The target is riboflavin kinase.

Target sequence: MLSGSWPTHGEVGHHDYGDVRYLIWVVPYRGGVGVAEFMEFTGLVASGLGRAHVFMAQDHYQNQFKPLLGSGAWPGTLNIELDDSAHDAWQAIRIASGLPAESTNITCDAEMFRIDGFEREGRSFGGATAMLATLYVGDGLSESVAVLLPDLTRHKDVMELISSRFLREALGLTDGDSVRVVVS

Starting nanobody, numbered sequentially along the chain rather than by an antibody scheme: QVQLVESGGGLVQAGGSLRLSCAASGFTEPIWLMWWYRQAPGKEREWVAAISISGGNTWYADSVKGRFTISRDNAKNTVYLQMNSLKPEDTAVYYCNVPVLGGGELVKEYWGQGTQVTVSA

Structure prediction before any mutation:
Amino acid sequence: MLSGSWPTHGEVGHHDYGDVRYLIWVVPYRGGVGVAEFMEFTGLVASGLGRAHVFMAQDHYQNQFKPLLGSGAWPGTLNIELDDSAHDAWQAIRIASGLPAESTNITCDAEMFRIDGFEREGRSFGGATAMLATLYVGDGLSESVAVLLPDLTRHKDVMELISSRFLREALGLTDGDSVRVVVS
Amino acid sequence: QVQLVESGGGLVQAGGSLRLSCAASGFTEPIWLMWWYRQAPGKEREWVAAISISGGNTWYADSVKGRFTISRDNAKNTVYLQMNSLKPEDTAVYYCNVPVLGGGELVKEYWGQGTQVTVSA
Repeated sequence: MLSGSWPTHGEVGHHDYGDVRYLIWVVPYRGGVGVAEFMEFTGLVASGLGRAHVFMAQDHYQNQFKPLLGSGAWPGTLNIELDDSAHDAWQAIRIASGLPAESTNITCDAEMFRIDGFEREGRSFGGATAMLATLYVGDGLSESVAVLLPDLTRHKDVMELISSRFLREALGLTDGDSVRVVVS
Repeated sequence: QVQLVESGGGLVQAGGSLRLSCAASGFTEPIWLMWWYRQAPGKEREWVAAISISGGNTWYADSVKGRFTISRDNAKNTVYLQMNSLKPEDTAVYYCNVPVLGGGELVKEYWGQGTQVTVSA
């Protein structure tokens, strides 16, 4: 996932597995009190290139992750390959995060948190947008996480999750496992 | 030129303690993160603990949390793993790992040769 000013070329693999359904809840009322919009994503656990370890370990990022997660983040991401049916919902998140995106009729109202970038020893390290979410695995397993969307991401349909725990270990996950993420 | 040298492994009875060391030398890039991994026979290599050198942040695998403590001595460029309350399932070769940034935002990983820890029932 993360590298330099975040990702470099070729950092993401795609899985050919598993198209799963996505649920999108749309706030039906704009001018007053309404049901809060949330988004549900399903996808498959995928391997990245392992670059997040170095970048996320830095104090500047960790100090910003602590208020979001309650503790420091395990220095790495869990990558989720989203299928094509999630494209419009994911574009909505990208638009709300200020990233280049295709148009979509879906509106994202998720609360977003800023992770500021910095410079260190001649290298520039970019910022990101984070959103709180819950990761579900099968029946009964879940973990509070954050979606991390780096400003300079080269991923198109890969959702990157961070947690204070190593999620693969905590939830018994391996590549190709189906998971569900509900962005709040 | 880059070297990671683990030491401190050995045979110990369950409930005992060992302290592993990993000395790093020859690095030209900054070291921001150091890891301990382990590999039991027939198993995949798994992470054990990590430490952020500049910030003092530490992380532990669930299986070792509360029993193992990672620490550092930056003056000696050395990381330690204090292993208490050892169990037979901790038997493995323990490896030190250092990822660094190479040119062009590539991550280059260095591994030590490992030190054997054997915990008898």

All structures and binding effects described here were computed, and none has been tested in an experiment.

## Mutant 1: p.Ile53Ser/p.Pro99Asn

Swapped into the starting nanobody, p.Ile53Ser/p.Pro99Asn boosted predicted binding. In CDR3, Pro99 had rested against Val54 on a target helix. Asn99 kept that contact and added a hydrogen bond to the target's His53, something proline's side chain cannot do. In CDR2, Ile53 had made no steady contact, while Ser53 just grazed the target's Arg120.

The new hydrogen bond was a plausible source of the gain, but both swaps arrived together and the pose shifted, taking the binder's Trp32 off the target's Phe125. This mutant became the parent.

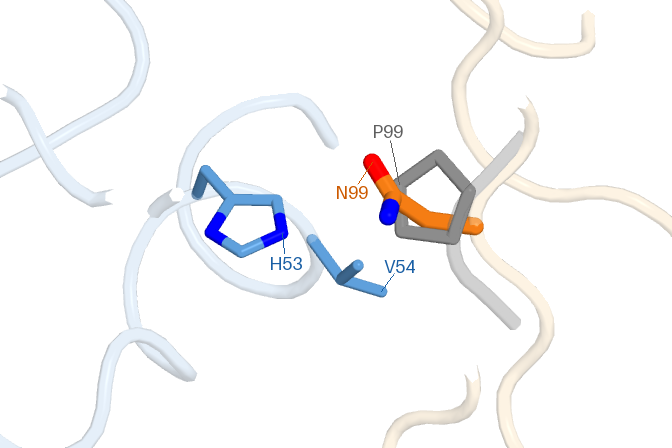
The p.Pro99Asn swap beside target residues His53 and Val54, with the old side chain in gray, the new one in orange and the target in blue. The close-ups each come from a single predicted structure, whose polar contacts are dashed; the text goes by what most predictions agree on, which may be fewer bonds.

## Mutant 2: p.Ser52Asn/p.Gly104Asp

The p.Ser52Asn/p.Gly104Asp variant was predicted to bind more strongly than its parent. Ser52 in CDR2 had hardly reached the target's Ala57 and Asp59. The longer Asn52 lay against Ala57 and hydrogen-bonded to both its backbone and Asp59. Position 104 in CDR3 made no steady contact as either residue, and the binder's Trp32 replaced Leu101 against the target's Phe125.

The contacts pointed to Asn52, though it was not tested alone. Both swaps were carried forward in the new parent.

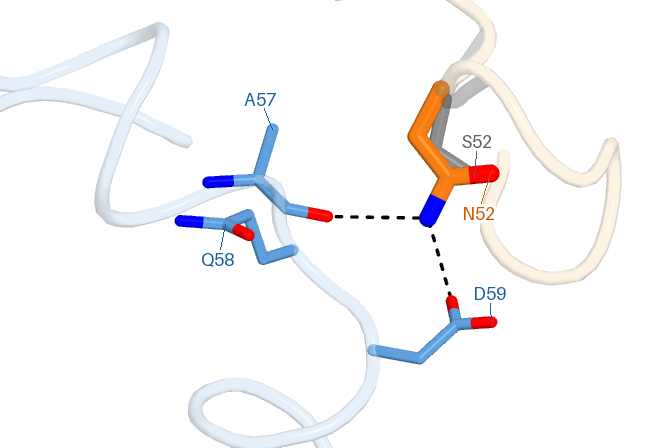
The p.Ser52Asn swap with target residues Ala57, Gln58 and Asp59.

## Mutant 3: p.Asn52Ser/p.Leu101Ala

Next came p.Asn52Ser/p.Leu101Ala: a far worse binder in the model. Returning to serine gave up the hydrogen bonds at the target's Ala57 and Asp59. In CDR3, Leu101 had nestled against the target's Val54, Phe55 and Arg123, with a backbone hydrogen bond to that arginine, whereas Ala101 only brushed Arg123. Shortening both side chains probably weakened a polar anchor and a hydrophobic one at once, so the parent stayed.

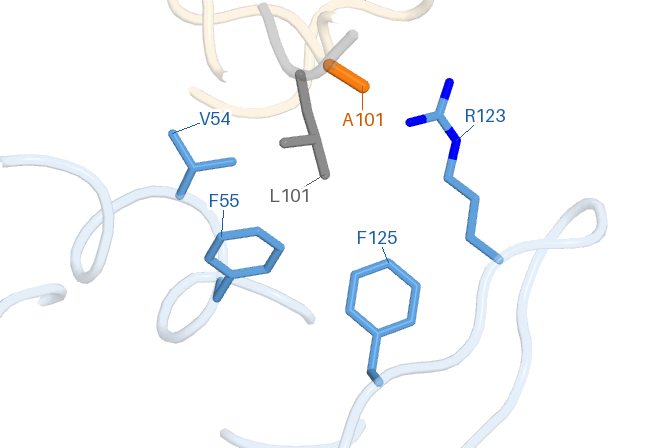
The p.Leu101Ala swap with target residues Val54, Phe55, Arg123 and Phe125.

## Mutant 4: p.Asn52Tyr

On its own, p.Asn52Tyr severely impaired predicted binding and was dropped. Tyr52 lay against the target's Ala57 and Gln58 but made none of asparagine's hydrogen bonds. The binder also lost the bond from Ser54 to the target's Asp59 and the backbone bond from Leu101 to the target's Arg123. This site seemed to need a compact, well-placed polar group, for which a bulky ring was no substitute.

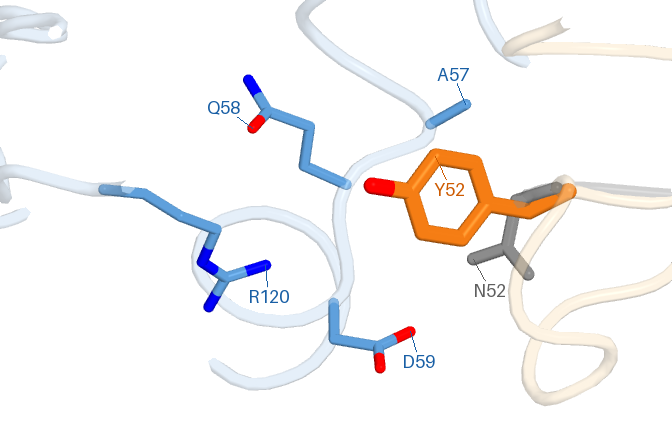
The p.Asn52Tyr swap with target residues Ala57, Gln58, Asp59 and Arg120.

## Mutant 5: p.Trp32Glu/p.Trp59Tyr

Built from the same parent, p.Trp32Glu/p.Trp59Tyr was the weaker binder by prediction. Trp32 in CDR1 had spread across the target's Val54, Gln58, Arg120 and Phe125. Glu32 retained only the Val54 packing and formed a salt bridge with Arg120, while the binder's Leu101 picked up Phe125.

In CDR2, Trp59 had covered the target's Ala57, Gln62 and Pro75 and hydrogen-bonded to the Ala73 backbone. Tyr59 preserved that bond, added one to Gln62 and sat against Ala73, Trp74 and Pro75. The new polar contacts may not have repaid the loss of broad tryptophan surfaces. Neither swap was kept.

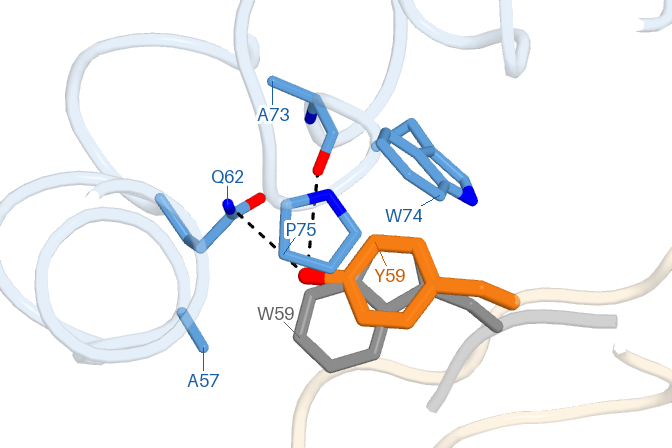
The p.Trp59Tyr swap with target residues Ala57, Gln62, Ala73, Trp74 and Pro75.

## Mutant 6: p.Trp59Tyr/p.Leu101Val

The p.Trp59Tyr/p.Leu101Val pair gave a much worse predicted binder and was set aside. Tyr59 again hydrogen-bonded to the target's Gln62 and touched Trp74 and Pro75, but this time it missed the Ala73 backbone. Val101 held on to the target's Phe55 and Arg123, backbone bond included, yet no longer reached Val54. Each smaller residue probably filled its site less well, though their shares of the loss could not be separated.

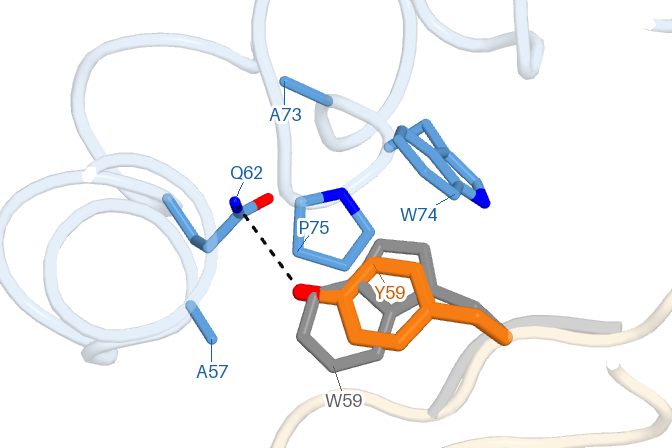
The p.Trp59Tyr swap with target residues Ala57, Gln62, Ala73, Trp74 and Pro75.

## Mutant 7: p.Trp32Ile/p.Asn52Ser

Introducing p.Trp32Ile/p.Asn52Ser reduced modelled binding. Of the target surface that Trp32 had covered, Ile32 touched only Val54, and Ser52 again fell short of bonding with Ala57 and Asp59. The binder's Trp59 also left Ala57.

Elsewhere, binder residues Leu33, Leu101 and Glu105 gained packing against the target's Pro75, Phe125 and Phe55, respectively. These scattered additions apparently did not compensate, and the parent was retained.

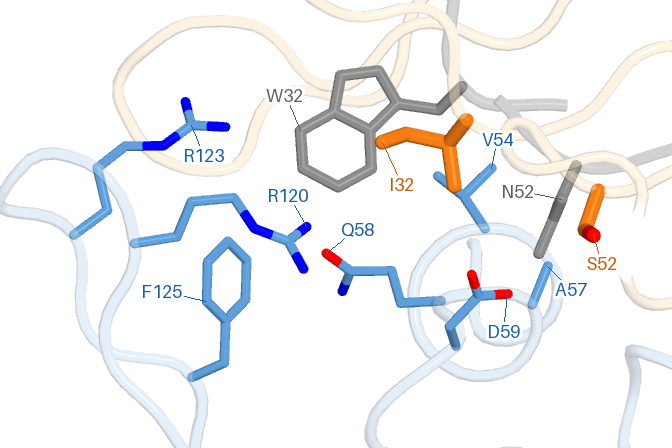
The p.Trp32Ile/p.Asn52Ser swaps with target residues Val54, Ala57, Gln58, Asp59, Arg120, Arg123 and Phe125.

## Mutant 8: p.Gly56Arg/p.Leu101Thr

The p.Gly56Arg/p.Leu101Thr variant was expected to bind more weakly than the parent. Gly56 in CDR2 had only skimmed the target's Asp59, and Arg56 packed against it and formed a salt bridge. Thr101, shorter and more polar than leucine, kept the target's Phe55 but lost Val54 and Arg123.

The binder's Glu105 gained a backbone bond to the target's Arg51, while Trp32 came off the target's Arg120. Lost packing may have outweighed any benefit from the salt bridge. The mutant went no further.

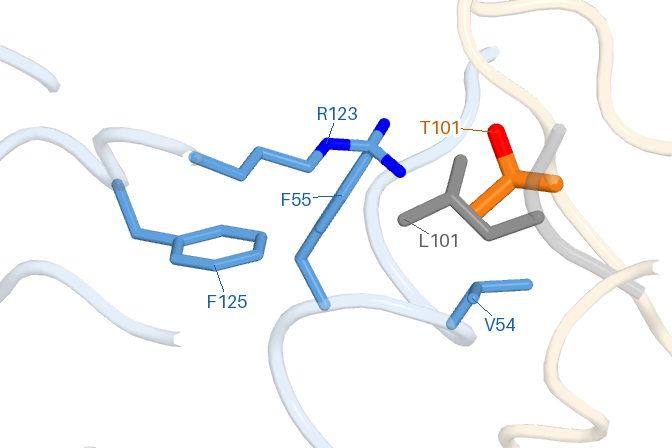
The p.Leu101Thr swap with target residues Val54, Phe55, Arg123 and Phe125.

## Mutant 9: p.Ser54Lys/p.Gly102Thr

With p.Ser54Lys/p.Gly102Thr, the prediction was a worse binder. Ser54 in CDR2 had hydrogen-bonded to the target's Asp59. Lysine might seem a natural partner for that acid, but Lys54 lost the bond and put its positive charge near the target's Arg120. In CDR3, Thr102 preserved glycine's backbone bond to the target's Arg123. The lost bond and likely repulsion made lysine the more obvious suspect, and both swaps were discarded.

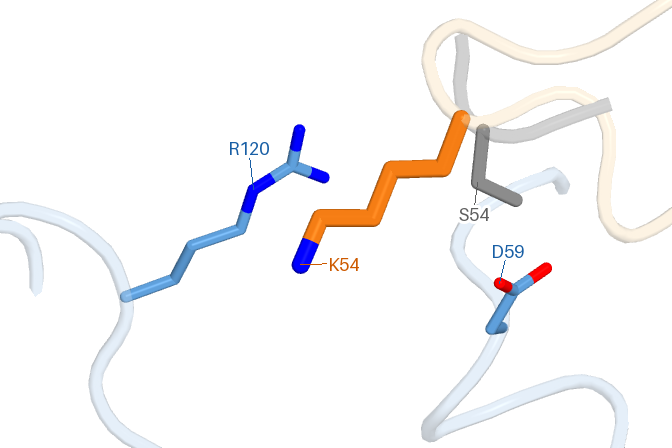
The p.Ser54Lys swap with target residues Asp59 and Arg120.

## Mutant 10: p.Leu33Tyr/p.Glu105Arg

Placed in the parent, p.Leu33Tyr/p.Glu105Arg sharply impaired computed binding and was not kept. Tyr33 in CDR1 maintained leucine's contacts with the target's His53 and Ala57 and extended to Pro75. In CDR3, Glu105 had merely grazed the target's Arg51, whereas Arg105 made a backbone hydrogen bond to it. The binder's Trp59 gained packing on the target's Ala73, and Gly102 lost its bond to the target's Arg123.

These contacts did not explain so large a drop. Crowding by tyrosine or extra positive charge near the target's arginines were possible causes.

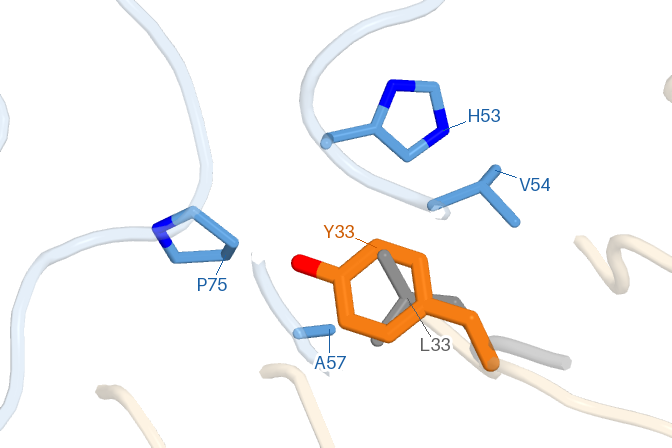
The p.Leu33Tyr swap with target residues His53, Val54, Ala57 and Pro75.

## Mutant 11: p.Asn52Gln/p.Gly102Asp

The p.Asn52Gln/p.Gly102Asp mutant came out as the weaker predicted binder, leaving the parent in place. Gln52 reproduced asparagine's hydrogen bonds but packed against the target's Gln62 instead of Ala57. Nearby, the binder's Asn57 lost the target's Asp59 and Gln62, and Trp59 moved from Ala57 to Ala73. Asp102 made no steady contact, forfeiting the backbone bond to the target's Arg123.

Despite small gains elsewhere, the longer amide may have unsettled CDR2, or aspartate may have disturbed the CDR3 backbone.

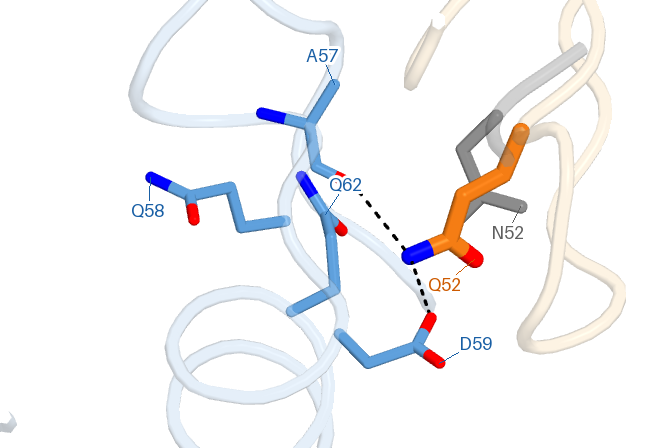
The p.Asn52Gln swap with target residues Ala57, Gln58, Asp59 and Gln62, with the old binder laid onto the new pose.

## Mutant 12: p.Asn99Glu

The single swap p.Asn99Glu yielded a better predicted binder. In the parent, still mutant 2, Asn99 touched the target's Val54 but no longer bonded to His53. Glu99 both hydrogen-bonded to His53 and packed against it, suggesting that its extra length suited the histidine.

CDR1 rearranged too. The binder's Trp32 left the target's Val54, Gln58 and Arg120, while Ile31 took over Gln58 and Arg120 and Pro30 met the target's Glu121. The gain belonged to this swap, though part may have come through that rearrangement. This mutant became the parent.

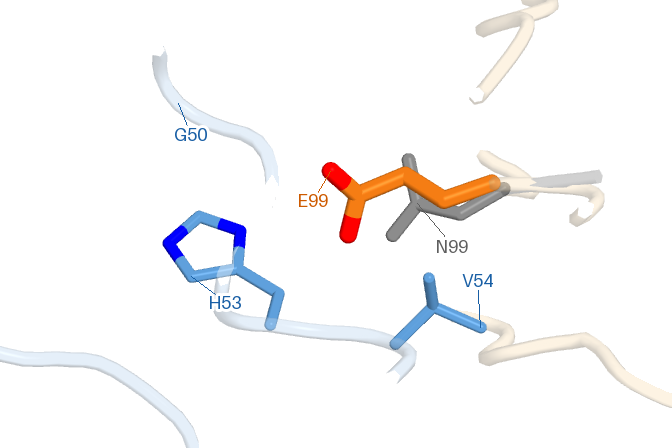
The p.Asn99Glu swap with target residues Gly50, His53 and Val54.

## Mutant 13: p.Glu99Asp

In the new parent, p.Glu99Asp greatly weakened predicted binding and was rejected. Asp99 still hydrogen-bonded to the target's His53, but it packed against Val54 instead of the histidine. CDR1 reverted, with Trp32 returning and Pro30 and Ile31 losing their new contacts. Since both acids carry the same charge and made the bond, side-chain reach and the accompanying CDR1 arrangement probably made the difference.

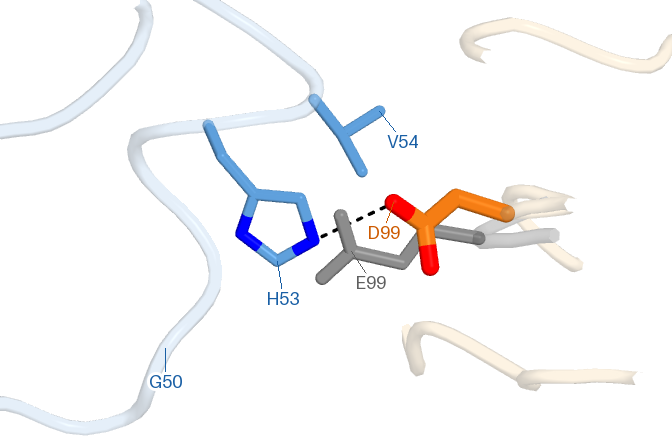
The p.Glu99Asp swap with target residues Gly50, His53 and Val54.

## Mutant 14: p.Gly56Thr/p.Asn57Tyr

The p.Gly56Thr/p.Asn57Tyr variant was modelled as binding less tightly than the parent. Like glycine, Thr56 scarcely touched the target's Asp59. Asn57 in CDR2 had hydrogen-bonded to Asp59 and leaned on the target's Gln62. Tyr57 gave up that bond, packed against the target's Asp59, Gln62 and Gly72, and hydrogen-bonded to its Asn63.

CDR1 again shifted from Pro30 and Ile31 toward Trp32. That shift, the lost Asp59 bond or the loss of glycine's flexibility may have outweighed tyrosine's wider footprint. The parent stayed.

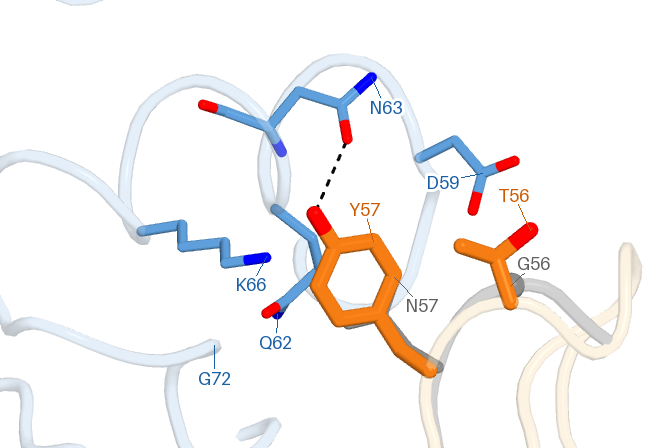
The p.Gly56Thr/p.Asn57Tyr swaps with target residues Asp59, Gln62, Asn63, Lys66 and Gly72, with the old binder laid onto the new pose.

## Mutant 15: p.Ile31Val/p.Glu105Thr

For p.Ile31Val/p.Glu105Thr, predicted binding was about unchanged. Val31 kept isoleucine's contacts with the target's Gln58 and Arg120 but fell short of Phe125. Position 105 remained peripheral, with threonine brushing the target's Arg51, Phe55 and Arg123. The binder's Val107 gained packing on Arg51, while Ser53 lost a hydrogen bond to the target's Arg120. These small changes may have balanced out, and the parent was retained.

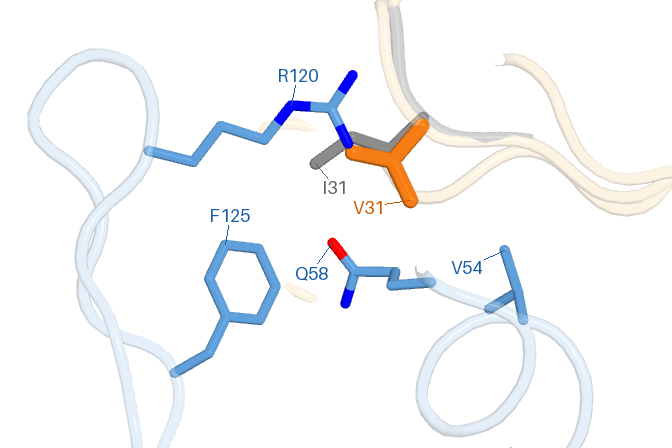
The p.Ile31Val swap with target residues Val54, Gln58, Arg120 and Phe125.

## The final design

The best design was mutant 12, carrying p.Ser52Asn/p.Ile53Ser/p.Pro99Glu/p.Gly104Asp relative to the start. It was predicted to bind far better than the starting nanobody, with a confidently modelled interface.

Final sequence: QVQLVESGGGLVQAGGSLRLSCAASGFTEPIWLMWWYRQAPGKEREWVAAINSSGGNTWYADSVKGRFTISRDNAKNTVYLQMNSLKPEDTAVYYCNVEVLGGDELVKEYWGQGTQVTVSA

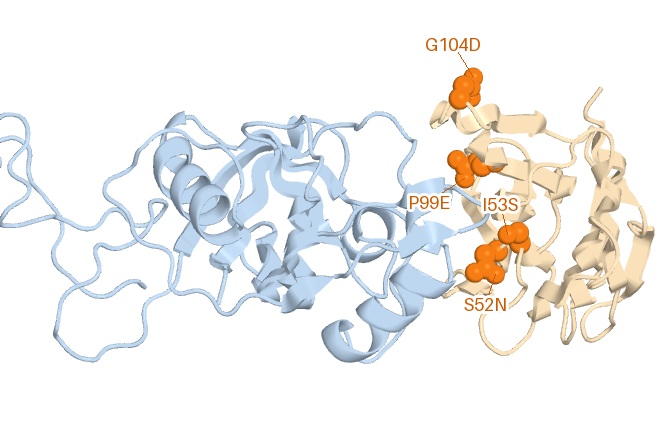
The whole final complex, with the target in pale blue, the binder in pale orange and side chains that differ from the start as orange spheres.

## What this target wants

The predictions favored a binder that surrounded the target's helical stretch from His53 to Asp59. The clearest preferences were glutamate at binder position 99, long enough to bond with and lie against His53, and a compact amide at position 52 for Ala57 and Asp59. Small polar residues completed this region, with the binder's Ser54 and Asn57 bonding to Asp59 and its Ser53 to the target's Arg120.

Hydrophobic side chains carried much of the rest. The models favored leucine at binder position 101 against the target's Phe55, Arg123 and Phe125, isoleucine or valine at 31 against Gln58 and Arg120, and leucine at 33 against the helix. The binder's Trp59 covered the target's Ala57, Gln62 and Pro75. Its Trp35 and Trp47 flanked the target's Trp74, and its Asp62 paired with the target's Arg165, though those three binder residues were never varied.

Single swaps argued against tyrosine at binder position 52 and aspartate at 99. Less certainly, paired swaps argued against shrinking positions 32, 59 or 101, enlarging 33 or 57, adding positive charge near the target's arginines, or losing the backbone bond from 102 to the target's Arg123. An extra salt bridge or hydrogen bond often failed to improve the prediction when existing packing was lost along the way.